Designing a minibinder against a cupin

The target is a cupin from the Bacteroidota/Chlorobiota group: MEKHSIKKFITKSFNEPDEKTGLPGAILESVQLGELTIHRMTFEPGWRWTASLPEILGTETCEFEHPAWILLSGRFVVKMNDGRTQEYGPGDLGMIPPGHDAWVKGDAPVVALDIQINR

The starting minibinder is: SSKLLELLEELLSKVTPKNVKHAVFSNAELFAEIYRLIKDIKGSEEERRLAKKLKEAMRELLRGANDPERMEKAIEEIEKIMEEFREASQ

A model of the two together, with the target as the first chain:
């Protein structure tokens, strides 16, 4: 469906996500909003990709792409494999290529949105 | 190596372009065991070469989020590598 305008009036809520899953210190809630998939990610203090998602995080970095990353609360650091580093606070947006580590900074939980853009 | 192939078949049955991030969180132990088995391959130079190719194909699978064509190619590459492993282990 290649559209220049939307045609459906759709309402969803992260209070009733289409999918919800998690690991210790990390919750992923997913909503299918028409053709978009939107994730709300919640990370507790002490969470780090390479340490908190067990063996997949062992020595491996995150290979997901985050084309529209939106930090809603807390503070979050992303470090690219090449050393580039960015800290995100509430209201910050980013486009994050694959090949990175990431962690919660400070003692407040992080809540962020990750919007999957159609390719 | 036969355990690796079994786990890869299971992985490929669970992943789609729309769900890959959810699939990683929901199946973290499966992904972790696959990565550990790849890392621990001790064998011929051919098997070690295949292990490196498989690691890269797994990276491409994760990068196939919301990109059906990219994910299809990654799945095909993983399946091709699996067959090469079967042959190299005989």
């Amino acid at each position: 469906m290649e559209k220049h305008s939307i045609k459906k009036f759709i309402t969803k809520s992260f209070n009733e996500p289409d999918e919800k899953t998690g690991l210790p210190g990390a919750i992923l809630e997913s909503v299918q909003l028409g053709e978009l998939t939107i994730h709300r990610m919640t990370f507790e203090p002490g969470w780090r990709w390479t340490a908190s998602l067990p063996e997949i995080l062992g020595t491996e970095t995150c290979e997901f792409e985050h084309p529209a990353w939106i930090l809603l609360s807390g503070r979050f650091v992303v470090k690219m494999n090449d050393g580039r580093t960015q800290e995100y606070g509430p209201g910050d947006l980013g486009m994050i290529p694959p090949g990175h580590d990431a962690w919660v900074k400070g003692d407040a939980p992080v809540v962020a949105l990750d919007i999957q853009i159609n390719r | 190596s036969s355990k690796l192939l079994e786990l890869l078949e299971e992985l490929l049955s669970k992943v789609t372009p729309k769900n890959v991030k959810h699939a990683v969180f929901s199946n973290a132990e499966l992904f972790a065991e696959i990565y550990r088995l790849i890392k621990d391959i001790k064998g011929s130079e051919e098997e070690r070469r295949l292990a490196k190719k498989l690691k890269e194909a797994m990276r491409e699978l994760l990068r196939g989020a919301n990109d059906p064509e990219r994910m299809e190619k990654a799945i095909e590459e993983i399946e091709k590598i699996m067959e090469e492993f079967r042959e190299a282990s005989q």

All structures and changes in binding described here are computed predictions, with no measurement to confirm them.

The first variant, Ala28Lys in the binder's third helix, is expected to hurt. Alanine rests against target Leu23, whereas lysine lies against Leu53, and the bond from binder Lys21 to the target's Glu65 backbone disappears. A long, charged side chain probably suits these leucines poorly.

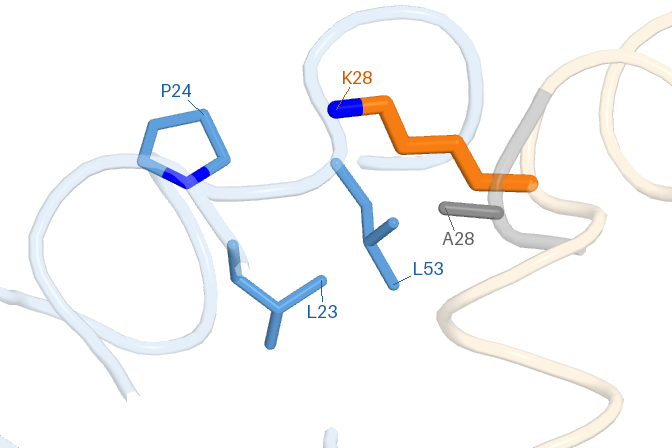
Ala28Lys near target Leu23, Pro24 and Leu53, with the old side chain gray, the new one orange and target residues blue. Each close-up shows one of several predicted models, with close polar atoms joined by dashes; the description keeps to bonds found in a majority of the models.

Lys39Arg, further along that helix, leaves predicted affinity essentially unchanged. Lysine only grazes target Thr59, and arginine only grazes Glu55. The starting design remains the reference.

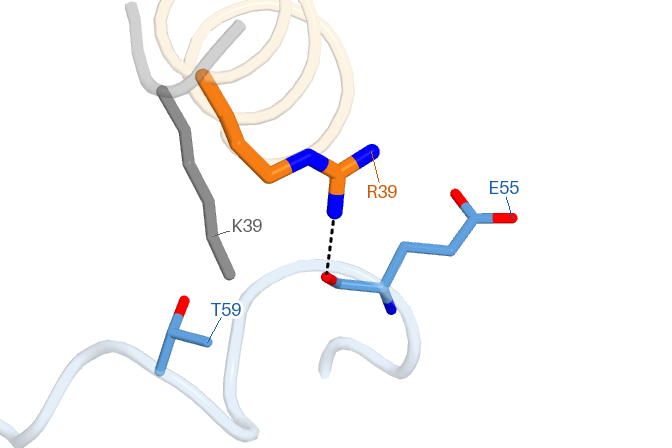
Lys39Arg with target Glu55 and Thr59.

With Ser26Lys + Tyr35Asn, predicted affinity is much higher. In the second helix, Ser26 hydrogen-bonds to target Thr21; lysine lies along that threonine and forms a salt bridge with Glu19. In the third, Tyr35 leans on target Ile56 and Glu60, while the smaller asparagine hydrogen-bonds to the backbone of Ile56 and Leu57 and sits against Gly58. Either replacement could contribute, and both enter the new reference.

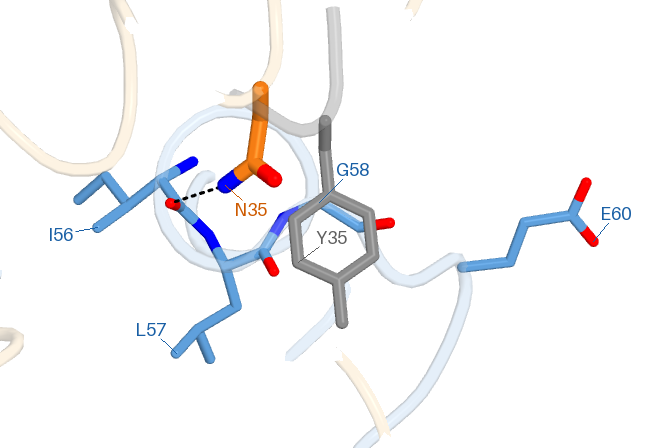
Tyr35Asn with target Ile56, Leu57, Gly58 and Glu60.

Asn19Gln + Lys21Met + Glu47Ala is expected to hurt badly. Binder position 19 hardly reaches the target with either side chain, and position 47 makes no lasting contact. Met21 keeps lysine's contacts with target His39 and Phe64 and adds Leu28 and Met41, but cannot form the salt bridge with Asp114. That lost charge pair is the likeliest cause, though it is not isolated.

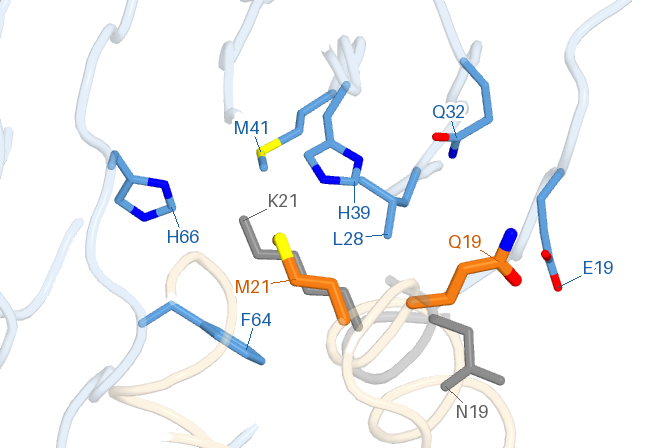
Lys21Met and Asn19Gln with target Glu19, Leu28, Gln32, His39, Met41 and Phe64.

Asn35Thr alone gives a much lower predicted affinity. Threonine still touches target Gly58 but loses the hydrogen bonds to the Ile56 and Leu57 backbone. Asparagine's amide apparently reaches main-chain groups that the shorter, branched threonine cannot, so polarity alone seems insufficient.

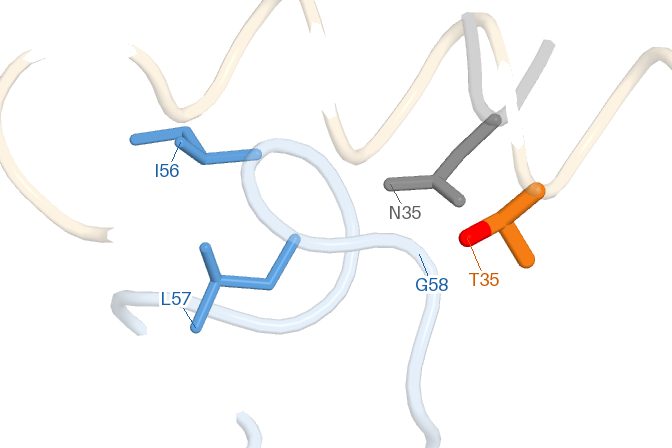
Asn35Thr with target Ile56, Leu57 and Gly58.

Lys18Phe + Phe25Leu + Asp67His is expected to hurt considerably. Binder position 18 touches target Asn118 either way. Phe25 nestles against target Leu23, Leu53 and Leu57, a greasy patch suited to a large ring, whereas leucine merely brushes other residues. In the binder's loop, His67 trades aspartate's salt bridge with target Arg119 for a hydrogen bond to Glu65. Either loss could matter.

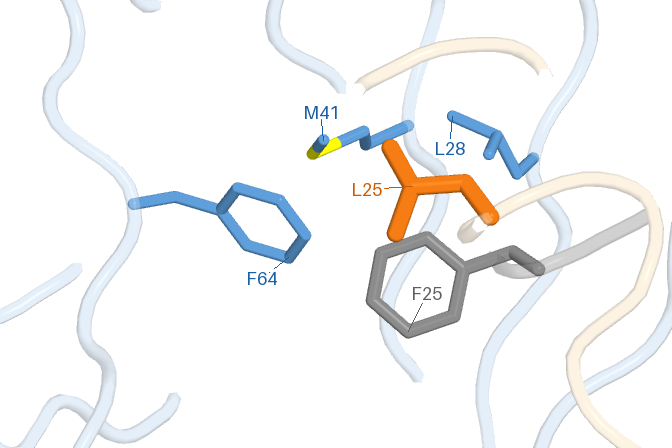
Phe25Leu near target Leu28, Met41 and Phe64, with the old binder superimposed on the new pose.

Predicted affinity falls steeply with Lys21Gly + His22Phe + Lys26Thr, all in the second helix. Glycine and threonine give up the salt bridges to target Asp114 and Glu19, respectively. Phe22 covers somewhat more of the target's strands than histidine but cannot hydrogen-bond to Thr21 and Ser30. Extra surface apparently fails to make up for these polar pairings, and glycine may also loosen the helix.

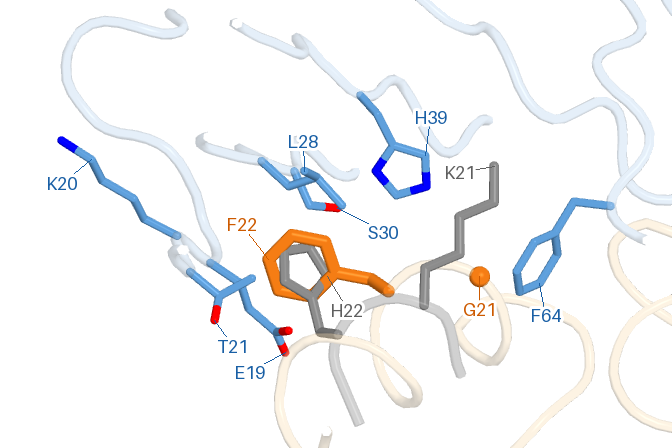
His22Phe and Lys21Gly with target Glu19, Thr21, Ser30, His39 and Phe64.

For Lys26Tyr + Lys55Arg, predicted affinity is far lower. Position 55, in the binder's fourth helix, only skims target Gly58 before and after. Tyr26 gains a hydrogen bond to target Ser30 but forfeits the Glu19 salt bridge, and binder His22 loses its hold on Thr21. The bulky ring may disturb its neighbour as well as removing a useful charge.

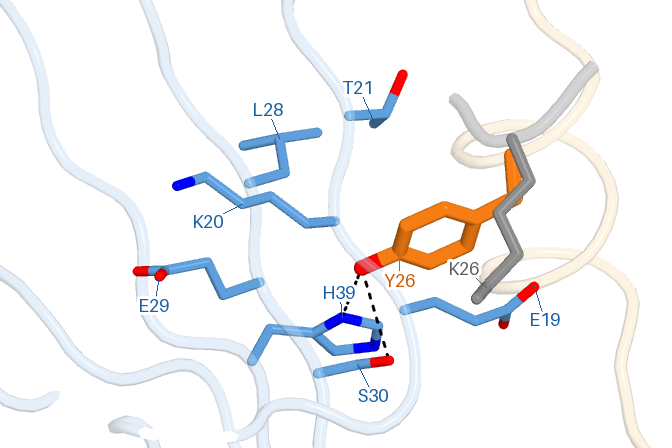
Lys26Tyr near target Glu19, Lys20, Thr21 and Ser30, with the old binder superimposed on the new pose.

Phe25Leu + Asn66Ser is expected to hurt substantially. Leu25 keeps only Leu23 of the target's leucine patch. In the binder's loop, Asn66 hydrogen-bonds to target Thr37, Asn118 and the Arg119 backbone; serine instead bonds to the Glu65 backbone and touches Pro67. Both side chains shrink, and their effects cannot be separated.

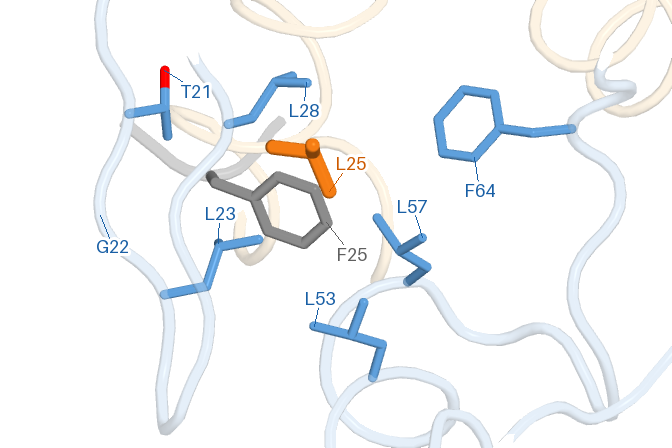
Phe25Leu with target Leu23, Leu28, Leu53, Leu57 and Phe64.

Met71Phe, in the binder's fifth helix, is expected to help. Neither side chain holds a contact with the target, so the effect is presumably indirect, perhaps through the binder's own packing. The backbone of binder Pro17 and Lys18 now hydrogen-bonds to target Gln116, while Asn66 and Asp67 let go of Arg119, suggesting that this arginine is a dispensable partner. This variant becomes the reference.

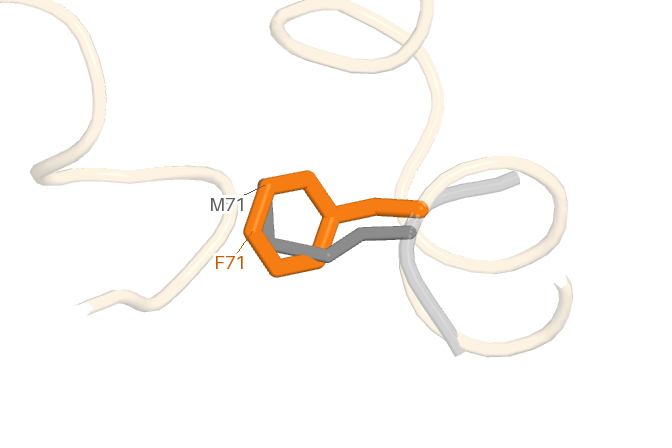
Met71Phe, with no target residue near enough to draw.

His22Ser + Phe25Leu + Ala28Lys lowers predicted affinity. Serine offers a hydrogen bond to target Glu19 in place of histidine's broad contact and bonds to Thr21 and Ser30. Leu25 exchanges target Leu53 for Leu28. Ala28, by now against target Ile56, gives way to a lysine that touches Leu23 and bonds to the Gly22 backbone. Any of these replacements could contribute.

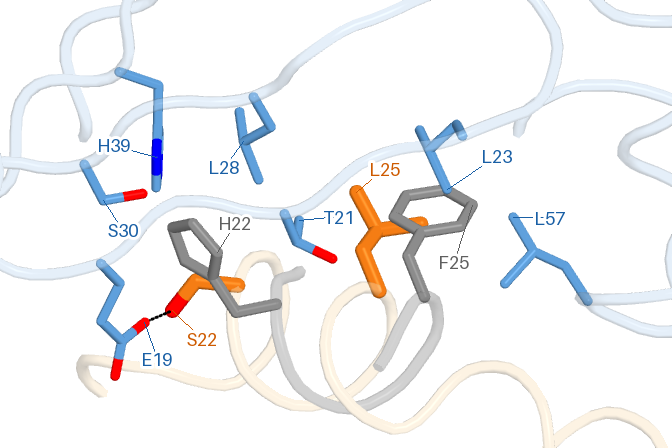
His22Ser and Phe25Leu with target Glu19, Thr21, Leu23, Leu28 and Ser30.

Predicted affinity is lower for Lys18Ala + Lys21Met. Ala18 loses lysine's contacts with target Gln32 and Asn118, along with the backbone bond to Gln116. Methionine again adds contact with target Leu28 at the cost of the Asp114 salt bridge, consistent with a preference for positive charge there, although position 18 may share the blame.

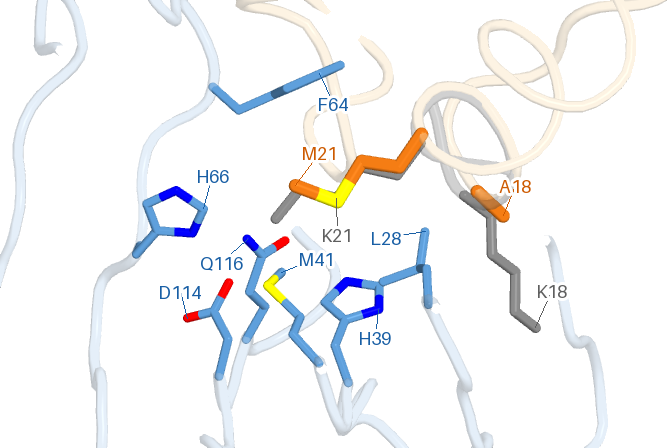
Lys21Met and Lys18Ala with target Leu28, His39, Phe64, Asp114 and Gln116.

Ala65Val, in the binder's loop, makes no appreciable difference to predicted affinity. Valine keeps alanine's contact with target Phe64 and reaches Gln116, but binder Asn66 loses that same glutamine, so the changes may cancel. The reference keeps alanine.

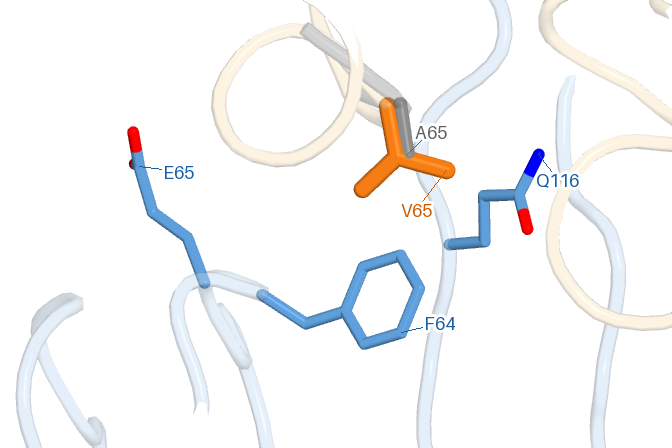
Ala65Val with target Phe64, Glu65 and Gln116.

Val20Leu + Phe31Leu + Ala65Val is expected to help. In the second helix, Leu20 settles against target Phe64, which valine scarcely reaches. In the third, Leu31 touches both target Ile56 and Leu57, where phenylalanine meets only Ile56. Val65 again spans Phe64 and Gln116. Since it is neutral alone, the gain probably comes from a closer hydrophobic fit of one or both leucines, or from the combination. All three pass into the reference.

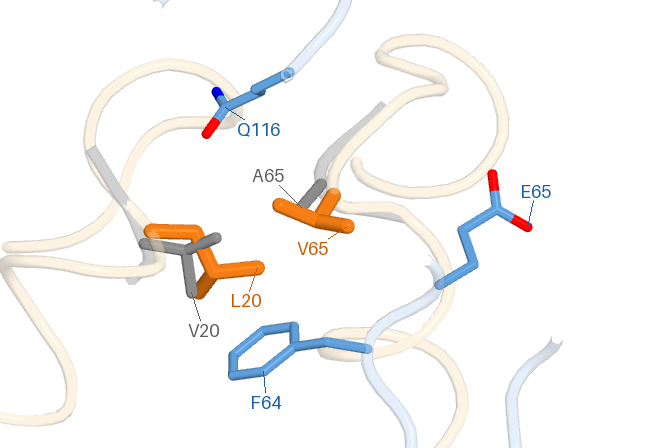
Ala65Val and Val20Leu with target Phe64, Glu65 and Gln116.

With His22Ile, predicted affinity is lower. Isoleucine retains contact with target Glu19 and Leu28 but loses Lys20 and the hydrogen bonds to Thr21 and Ser30. This single replacement suggests that the site favors a flat ring able to hydrogen-bond.

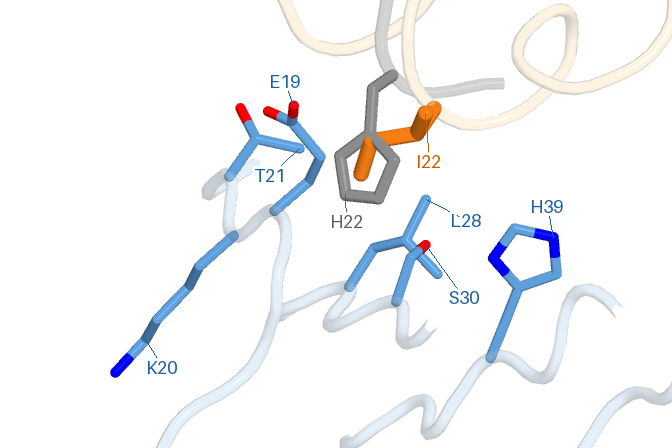
His22Ile with target Glu19, Lys20, Thr21, Leu28 and Ser30.

His22Asn + Ala28Glu + Asn66Tyr is expected to hurt a great deal. Asn22 preserves the bond to target Ser30 but loses Thr21 and much of histidine's packing. Glu28 puts a charge against the hydrophobic target Ile56. Tyr66 bonds to target His39 and touches Gln116, abandoning asparagine's bonds to Glu65 and the Ile117 backbone. Each is a plausible contributor.

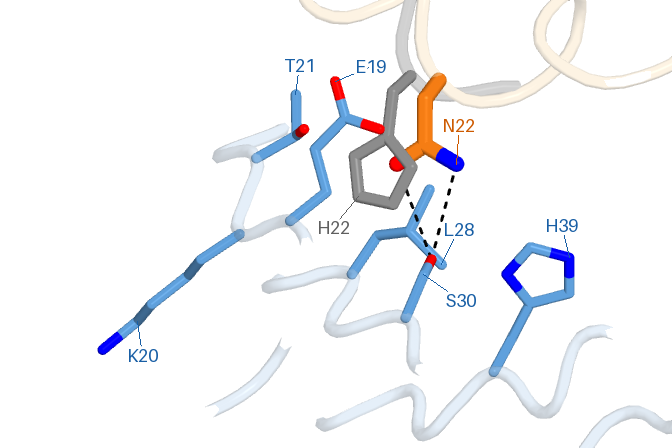
His22Asn with target Glu19, Lys20, Thr21, Leu28, Ser30 and His39.

The best design carries Val20Leu + Ser26Lys + Phe31Leu + Tyr35Asn + Ala65Val + Met71Phe, with a confidently modelled interface and much higher predicted affinity than the start: SSKLLELLEELLSKVTPKNLKHAVFKNAELLAEINRLIKDIKGSEEERRLAKKLKEAMRELLRGVNDPERFEKAIEEIEKIMEEFREASQ

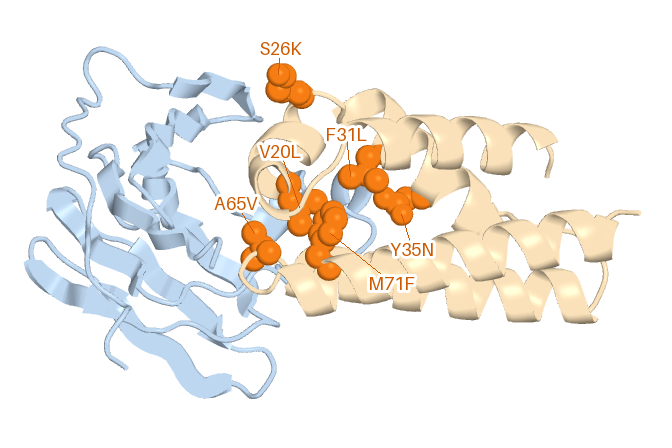
The final complex, with the target pale blue, the binder pale orange and side chains that differ from the start as orange spheres.

Against this target, the predictions favor a second helix that mixes polar anchors with hydrophobic packing: Lys21 and Lys26 pair with target Asp114 and Glu19, His22 bonds to Thr21 and Ser30, and Phe25 covers Leu23, Leu53 and Leu57. Binder Leu20 and Leu31 add nonpolar contact with target Phe64 and with Ile56 and Leu57, respectively. They also favor a small Ala28, the amide of Asn35 against the target's Ile56 backbone, Asn66 in the loop and, away from the interface, Phe71. Conservative replacements at binder positions 39 and 65 appear tolerated.

The replacements to avoid on this evidence are those that put a charge at binder position 28, shorten Asn35 or remove His22, each of which lowers predicted affinity in a single-replacement variant. Neutralizing Lys21 or Lys26, shrinking Phe25 and replacing Asn66 also look unfavorable, though these appear only in combinations.